# Exploring a minibinder's interface with a porin

The target is a porin from Enterobacteriaceae.

Target sequence: KSSIYSTKPNKTQNFEAVLQYQFDFGLRPSIGYSYSKALDVAGYKDSDRLNYIEIGTWYYFNKNMNVYTAYQINLLDKSDYVLAHGLNTDDQLAVGIVYQF

Starting binder sequence: ELYFAVRLNDDEDDDGPYDRRTINIAIVIDDDGNVFVVIAVRDHYADDDPFIQYFPLNDVMQAAQDAKDDGYYYYYDDDVYVYAKRLN

Backbone model:
């Protein structure tokens, strides 16, 4: 299965898109894009605050538990807003476990 | 032994949906080689912001050593405890 969605702007403008597939044996490869722009920030023009691609895969033991690895390709430019707020502009590699209850 | 754990406050009287919460514990490495333990806890039923905290690995290792020596170390937010405890 695959999913595509987007979210409405407010004081931020946000866009997310995800393509993923859930195999019956538990594996869930995924690629996604996330973007956010901050609006109405005193002292700054409208500025990007999130801009990245994420590639990863999740493995579900059951509906309540998975492990995953993901690599985030960071596309956020170092604007005055980004630097002033200490926002992340680095790529990241994550390995994790998620439990839902 | 392992001395790092996360504890969540639970509302015993809550009649909210099952499977409403997630806990995500991860190791994150950035481009500069900094290593973090990340704890993210989200209640999908509540209207609250999620708890997300990056702990530098050195801080986690220090907390584990302190717990080995003293028995406990923890960080507390309203609904989330992060602590180290020596197991016998």
């Amino acid at each position: 299965k695959s999913s595509i969605y987007s979210t409405k702007p407010n004081k931020t403008q946000n866009f997310e898109a995800v393509l993923q597939y859930q195999f019956d044996f538990g594996l869930r490869p995924s690629i996604g894009y996330s973007y956010s722009k901050a609006l109405d920030v005193a002292g700054y023009k409208d500025s990007d605050r999130l801009n990245y691609i994420e590639i990863g895969t999740w493995y579900y033991f059951n509906k309540n538990m998975n492990v995953y690895t993901a690599y985030q390709i960071n596309l956020l430019d170092k604007s005055d807003y980004v630097l002033a707020h200490g926002l992340n502009t680095d790529d990241q590699l994550a390995v994790g476990i998620v439990y839902q209850f | 032994e392992l001395y790092f754990a996360v504890r969540l406050n639970d509302d015993e009287d809550d009649d909210g949906p099952y499977d409403r919460r997630t806990i995500n514990i991860a190791i994150v490495i950035d481009d500069d080689g900094n290593v973090f333990v990340v704890i993210a806890v989200r209640d999908h039923y509540a209207d609250d912001d999620p708890f997300i905290q990056y702990f530098p690995l050195n801080d986690v290792m220090q907390a584990a050593q302190d717990a080995k020596d003293d028995g406990y170390y923890y960080y507390y937010d309203d609904d989330v405890y992060v602590y180290a405890k020596r197991l016998n």

All structures and effects on binding described here are computed, not measured.

## Mutant 1

The binder takes D to S at position 19, I to D at position 27, D to Y at position 32 and Y to W at position 54. Originally, D19 salt-bridges target K63, I27 pairs backbones with target V95, D32 lies near target D90, and Y54 grazes target Q92. Is this a stronger or weaker candidate?

Prediction: Far weaker, with no reliable pose. Charge at position 27 may disturb strand pairing, though no substitution is isolated.

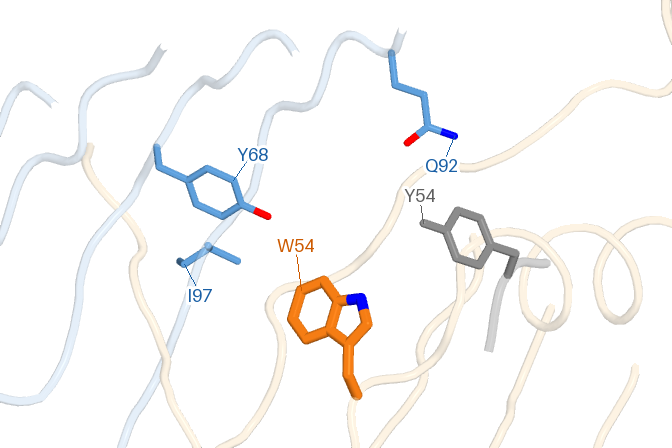
Y to W at position 54, overlaid on the earlier pose near target Y68, Q92 and I97 (old side chain gray, new orange, target blue). Here and below, any dashes link polar atoms that lie close in one sampled model; the discussion ignores those that don't recur across predictions.

## Mutant 2

The substitutions are D to L at position 19, R to M at position 21, V to A at position 28 and Y to M at position 81. Binder D19 bonds to target K63 and N64, R21 pairs with target F101, V28 rests against target Q92 and A94, and Y81 has no lasting contact. Does binding improve?

Prediction: No, it stays about the same, so the starting design remains the current lead. In a shifted pose, L19 meets target Q100 and F101, M21 keeps its pairing, and A28 loses target A94. The salt bridge from D19 seems dispensable.

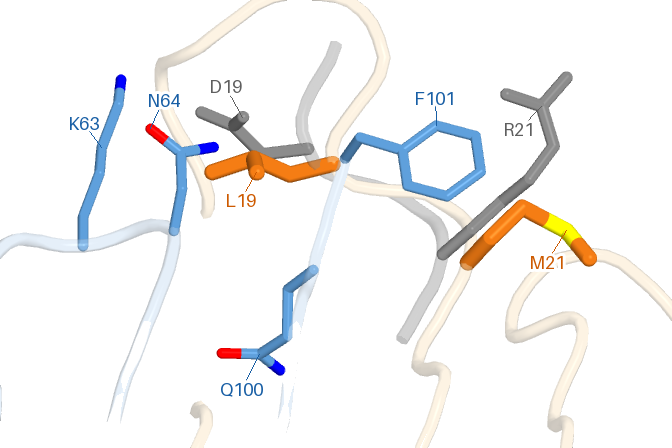
D to L at position 19 and R to M at position 21, with target K63, N64, Q100 and F101.

## Mutant 3

Do D to Q at position 19 and I to R at position 25 compromise binding? Binder D19 salt-bridges target K63, while I25 pairs backbones with target I97.

Prediction: Yes, severely, and no dependable pose emerges. Since position 19 tolerates leucine, the long, charged arginine within the pairing strand is the likelier cause.

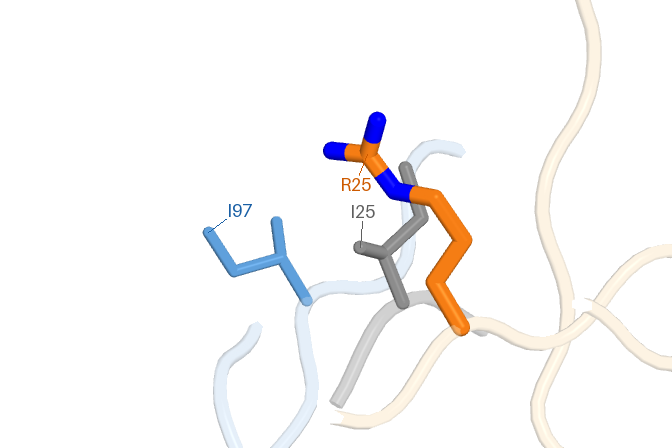
I to R at position 25, with target I97.

## Mutant 4

Take D to V at position 19, R to K at position 21, N to I at position 24 and F to Y at position 36. Binder D19 and R21 engage target K63 and F101 respectively, N24 hydrogen-bonds to target Y68, and F36 lacks steady contact. Stronger or weaker?

Prediction: Much weaker, with uncertain placement. Isoleucine's side chain cannot hydrogen-bond as asparagine's does, which may contribute.

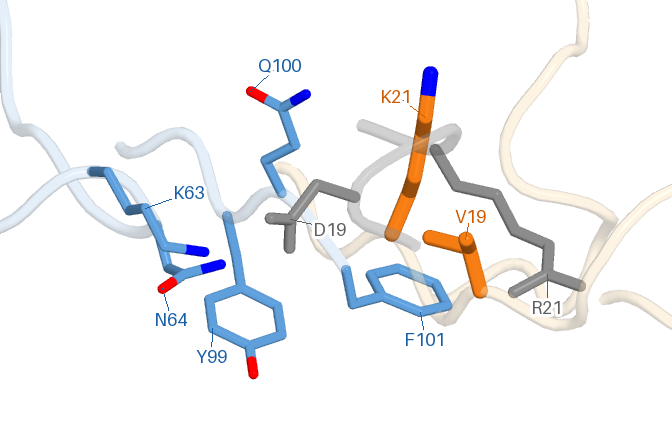
D to V at position 19 and R to K at position 21, overlaid on the earlier pose near target K63 and F101.

## Mutant 5

Is binding better with D to Y at position 13, P to D at position 17, R to K at position 21 and A to H at position 40? Of these binder residues, only R21 has a steady partner, target F101.

Prediction: No, far worse, and the pose is unresolved. The contacts do not explain why.

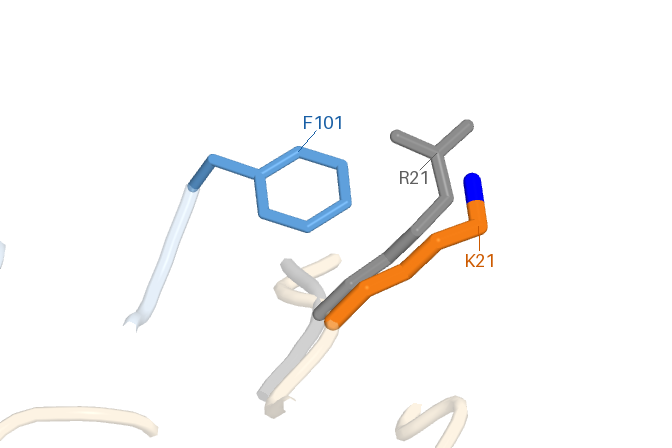
R to K at position 21, with target F101.

## Mutant 6

This mutant combines I to V at position 23, I to F at position 27, D to K at position 30 and D to A at position 31. Binder I23 and I27 pair with target Y99 and V95. Both aspartates lie near target D90, and D31 pairs with target D91. Does binding suffer?

Prediction: Yes, greatly, leaving no trustworthy pose. Disturbed pairing may outweigh any relief of charge repulsion.

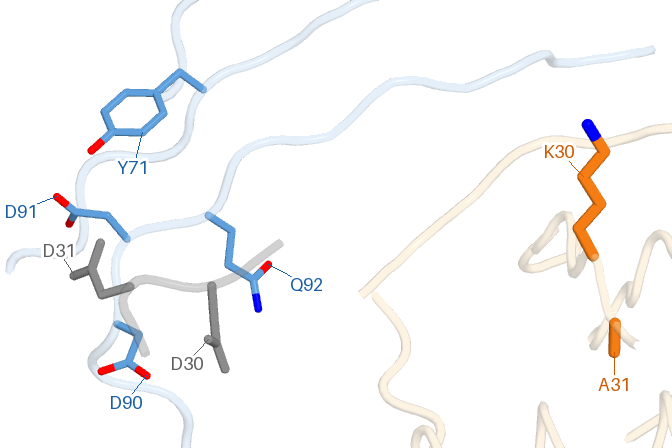
D to K at position 30 and D to A at position 31, overlaid on the earlier pose near target D90 and D91.

## Mutant 7

Consider D to Y at position 19, I to Y at position 23, N to F at position 24 and V to I at position 28. The original residues touch target Q100, F101, Y68 and A94 respectively. Is the candidate stronger or weaker?

Prediction: Far weaker, without a settled pose. The added aromatic rings may crowd the binder's second strand.

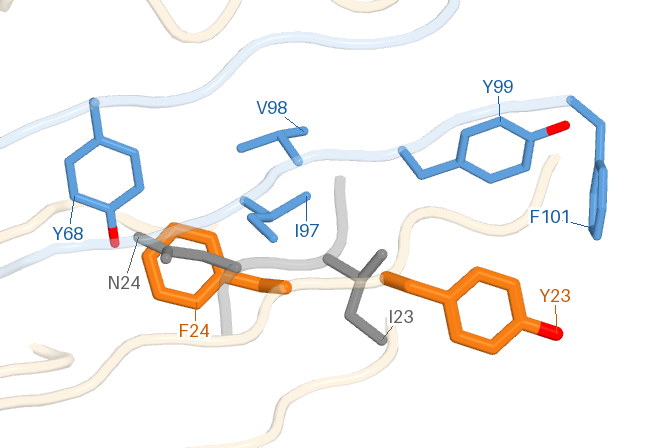
I to Y at position 23 and N to F at position 24, with target Y68, V98 and F101.

## Mutant 8

Does the binder do better with D to E at position 19, R to F at position 20, I to H at position 27 and V to T at position 28? These residues currently contact target K63, F101, V95 and A94 respectively.

Prediction: No, much worse, with no convincing placement. Polar side chains at 27 and 28 may suit this largely hydrophobic stretch poorly.

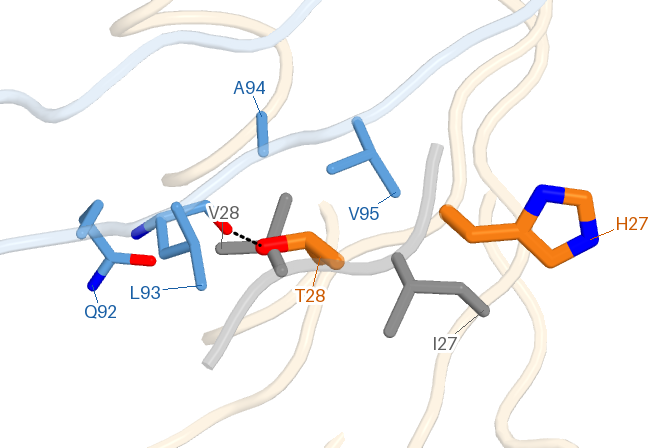
I to H at position 27 and V to T at position 28, with target Q92 through V95.

## Mutant 9

Do R to K at position 21, D to A at position 43, V to I at position 60 and Q to R at position 65 compromise binding? Among them, only R21 consistently touches the target, at F101.

Prediction: Yes, binding weakens and the pose is uncertain. The contacts offer no clear cause.

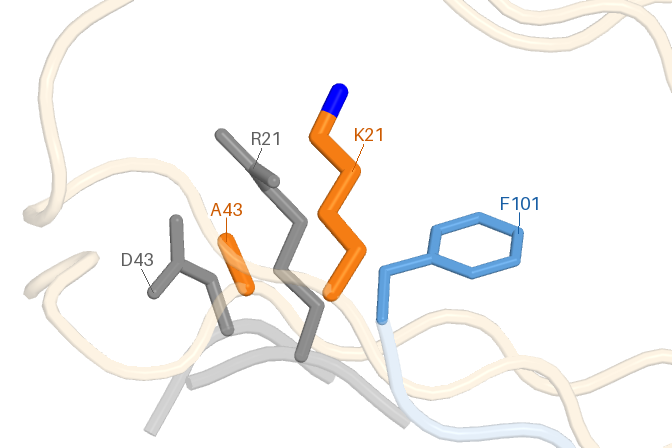
R to K at position 21 and D to A at position 43, with target F101.

## Mutant 10

Take D to N at position 30 and V to T at position 60. Binder D30 sits near the like-charged target D90, while V60, in the helix, lacks steady contact. Stronger or weaker?

Prediction: Far stronger, and this becomes the current lead. N30 hydrogen-bonds to target Q92, and T60 brushes target Y68. The pose is different, with the binder's first strand now pairing along target E16 to Q22. Replacing an acid with a neutral amide plausibly eases repulsion, but neither substitution is tested alone.

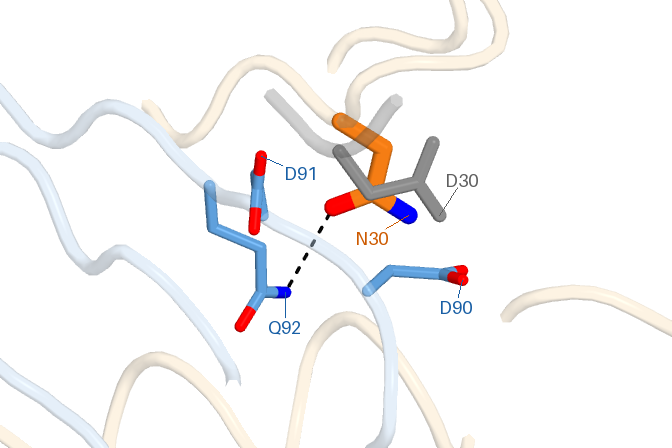
D to N at position 30, with target D90, D91 and Q92.

## Mutant 11

The current lead takes A to I at position 5, T to Y at position 22, A to M at position 26 and F to Y at position 51. Beforehand, A5 pairs with target V18, T22 hydrogen-bonds to target Q100, A26 grazes target G96, and F51 lies against target Q20 and R28. Is binding better?

Prediction: No, worse. I5 keeps its pairing, but Y22 trades the hydrogen bond for packing, Y51 loses steady contact, and binder R7 loses its salt bridge to target E16. These losses probably add up.

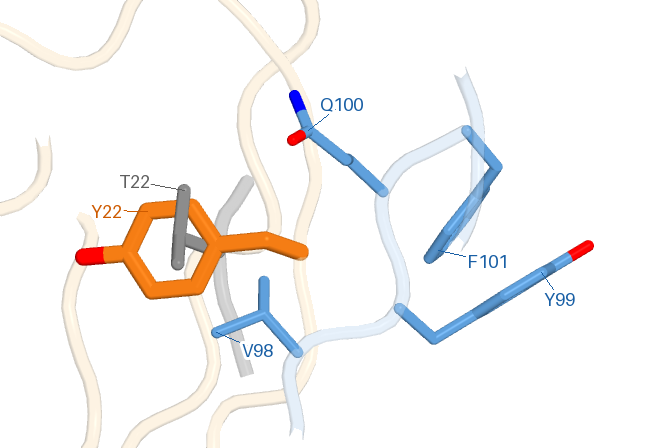
T to Y at position 22, with target V98 through F101.

## Mutant 12

Do R to A at position 21 and F to A at position 51 compromise binding? Binder R21 pairs with target F101, and F51 rests against target Q20 and R28.

Prediction: Yes, they do. A21 preserves its contacts, but A51 hardly reaches the target, and the salt bridge to target E16 disappears. Lost helix packing may contribute, although the substitutions are not separated.

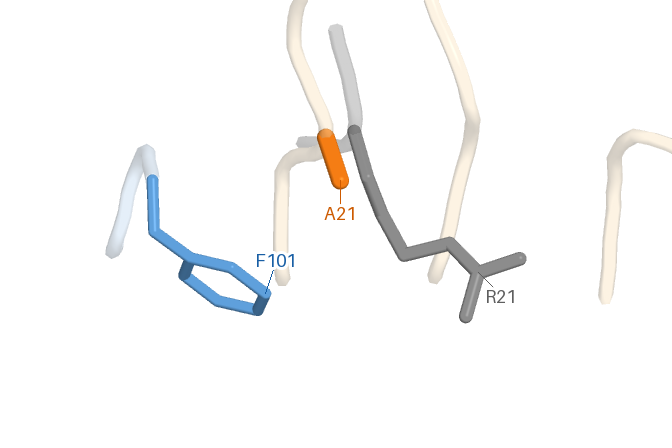
R to A at position 21, with target F101.

## Mutant 13

Consider A to Y at position 26, D to S at position 31, I to F at position 52 and Y to L at position 54. Binder A26 skims target G96, D31 pairs with target D91, I52 touches target V18, and Y54 grazes target Q20 and W58. Is this candidate stronger or weaker?

Prediction: Weaker. S31 stays paired, and L54 meets target V18 as F52 disengages. Y26 presses against target Y68, perhaps explaining why binder N24 loses its hydrogen bond there.

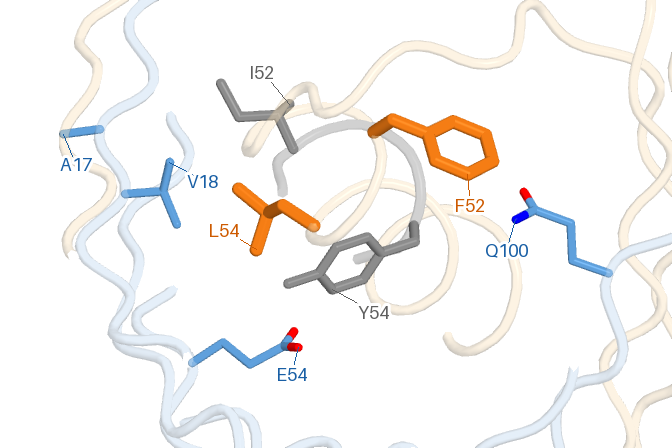
I to F at position 52 and Y to L at position 54, near target V18 and E54, with the old binder overlaid on the new pose.

## Mutant 14

Does binding improve with R to V at position 7, R to I at position 21, N to L at position 24 and I to F at position 25? Binder R7 salt-bridges target E16, N24 hydrogen-bonds to target Y68, and R21 and I25 pair with target F101 and I97.

Prediction: No, it is far worse, with no reliable pose. Hydrophobic side chains at 7 and 24 cannot supply those polar bonds, a likely cost.

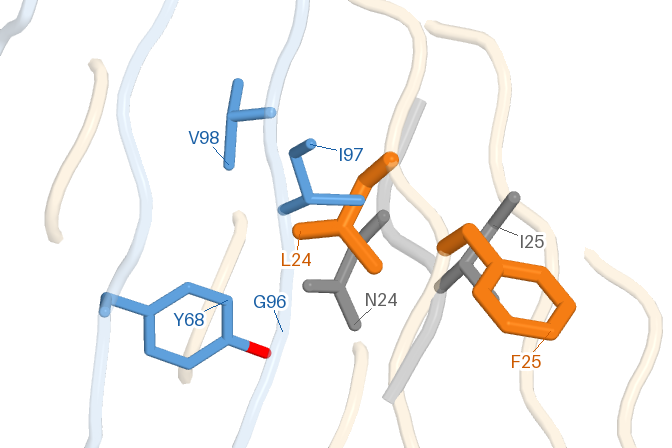
N to L at position 24 and I to F at position 25, with target Y68, I97 and V98.

## Mutant 15

The substitutions are E to D at position 1, F to I at position 4, Q to A at position 62 and V to S at position 82. The original residues contact target Q22, L19, I4 and Y5 respectively. Is binding compromised?

Prediction: Yes, badly. The pose shifts, binder I4 only grazes target V18, and the other three disengage. A loosened first strand may be partly responsible.

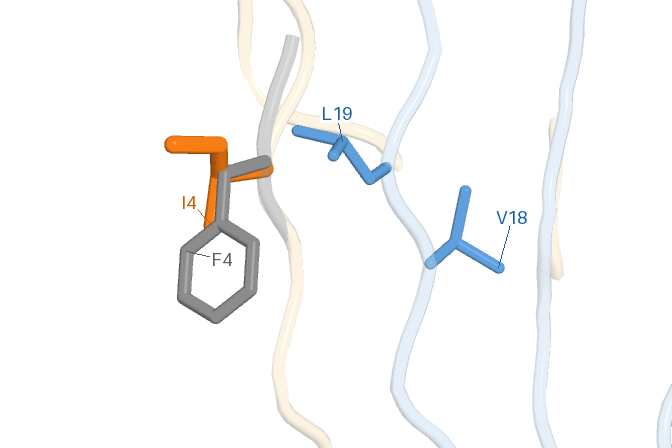
F to I at position 4, with target V18 and L19.

## Mutant 16

Take Y to W at position 3 and N to L at position 24. Binder Y3 pairs with target Q20 and touches Q22, while N24 hydrogen-bonds to target Y68 and touches V98. Stronger or weaker?

Prediction: Much weaker. W3 keeps the pairing, but L24 merely rests against target Y68, and binder N30 loses its bond to target Q92. Losing asparagine is again a plausible cause, though tryptophan may contribute.

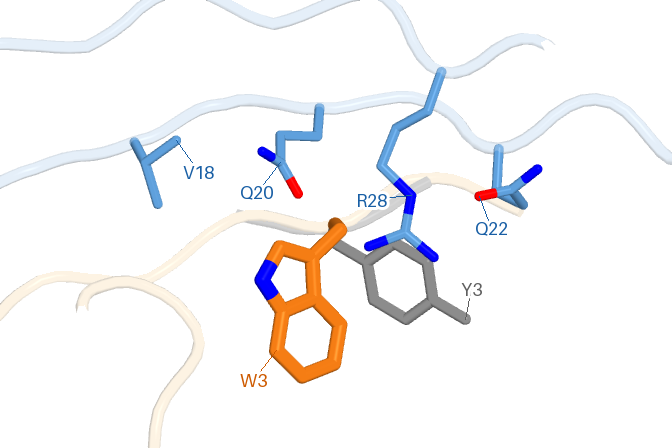
Y to W at position 3, with target Q20, Q22 and R28.

## Mutant 17

Is binding better with L to Q at position 2, V to R at position 6, N to Y at position 24 and D to N at position 31? Binder L2 touches target L19 and Y21, V6 touches target F15, N24 bonds to target Y68, and D31 pairs with target D91.

Prediction: No, worse. R6 and N31 keep those partners, but Q2 makes only glancing contact and Y24 loses target Y68. Reduced hydrophobic packing and the missing hydrogen bond may both matter.

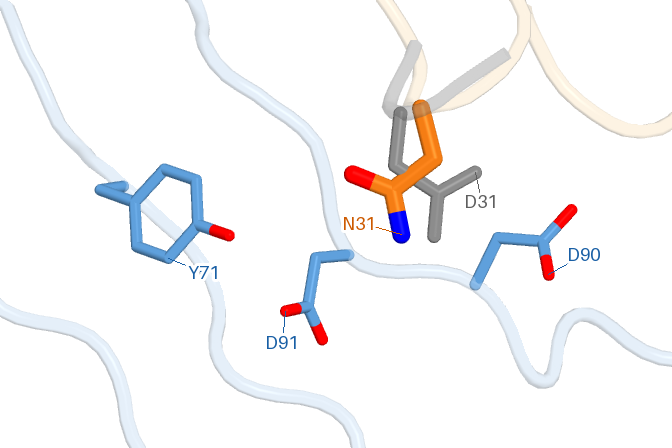
D to N at position 31, with target Y71, D90 and D91.

## Mutant 18

This mutant combines I to S at position 25, H to V at position 44, F to D at position 51 and P to F at position 56. Binder I25 pairs with target I97, H44 hydrogen-bonds to target Q100, F51 touches target Q20 and R28, and P56 grazes target Y68. Does binding suffer?

Prediction: No, it roughly matches the current lead, which is retained. S25 keeps the pairing while the other three lose or loosen their contacts. New contacts, including binder N9 bonding to the backbone of target N14, may compensate.

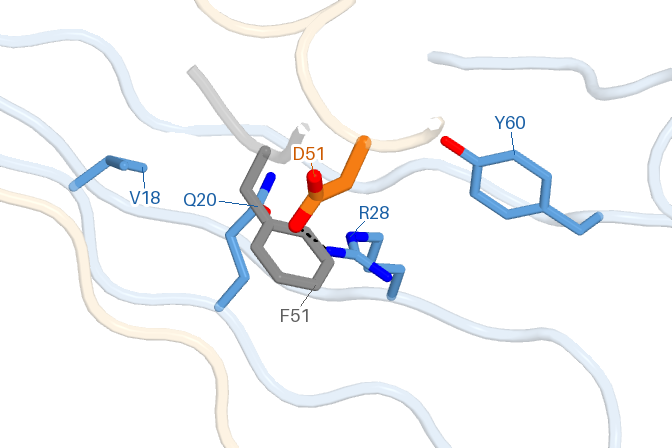
F to D at position 51, with target Q20 and R28.

## Mutant 19

Consider L to G at position 8, D to Y at position 13, R to K at position 21 and Y to R at position 54. Binder L8 touches target F15, D13 lacks steady contact, R21 pairs with target F101, and Y54 grazes target Q20 and W58. Stronger or weaker?

Prediction: Stronger, making this the current lead. Binder R54 salt-bridges target E54, hydrogen-bonds to target S30, and lies against target V18 and W58. G8 makes only slight contact, Y13 has no steady partner, and K21 keeps its pairing. Arginine's long, charged side chain is the likeliest contributor, though it is not isolated.

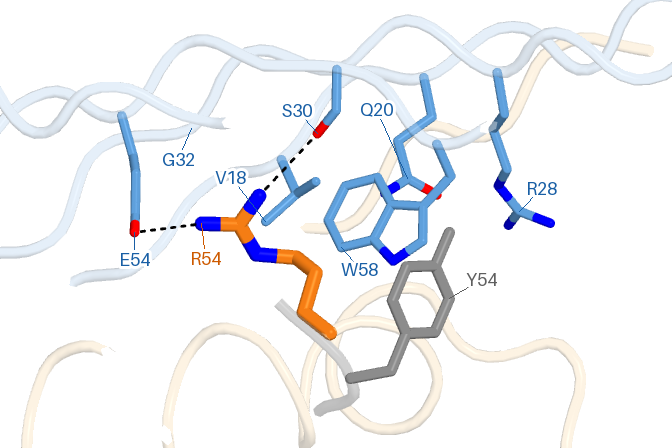
Y to R at position 54, with target V18, S30, E54 and W58.

## What the predictions favor

Mutant 19 is the best design overall, predicted to bind far better than the start. It carries its own four substitutions and both from mutant 10.

Final binder sequence: ELYFAVRGNDDEYDDGPYDRKTINIAIVINDDGNVFVVIAVRDHYADDDPFIQRFPLNDTMQAAQDAKDDGYYYYYDDDVYVYAKRLN

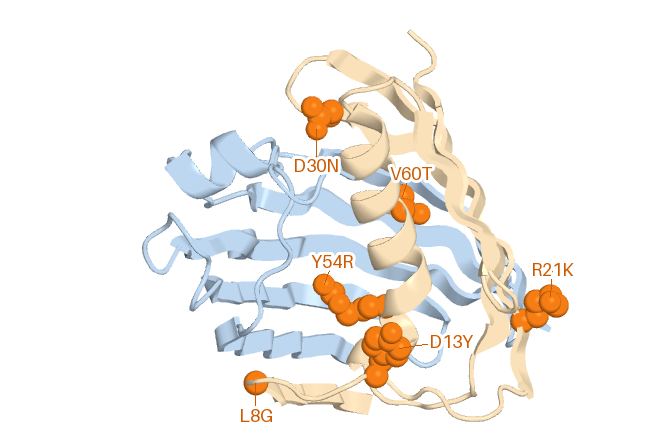
The final complex, with the target pale blue, the binder pale orange, and side chains that differ from the start as orange spheres.

The predictions favor backbone pairing along two edges: binder positions 1 to 9 with target N14 to Q22, and binder positions 21 to 31 with target D91 to F101. Hydrophobic side chains at binder positions 2, 4 and 6 suit target F15, A17, L19 and Y21. Position 21 keeps its pairing with several different side chains.

Polar contacts appear to matter too. The favored binder has arginine at 7 for target E16, asparagine at 24 and threonine at 60 for target Y68, a neutral amide at 30 beside target D90, and arginine at 54 for target E54 and S30.

The predictions discourage hydrophobic or aromatic replacements at binder position 24, larger side chains at 25 and 26, and replacing isoleucine at 27. Every mutant combines substitutions, so these preferences remain inferences.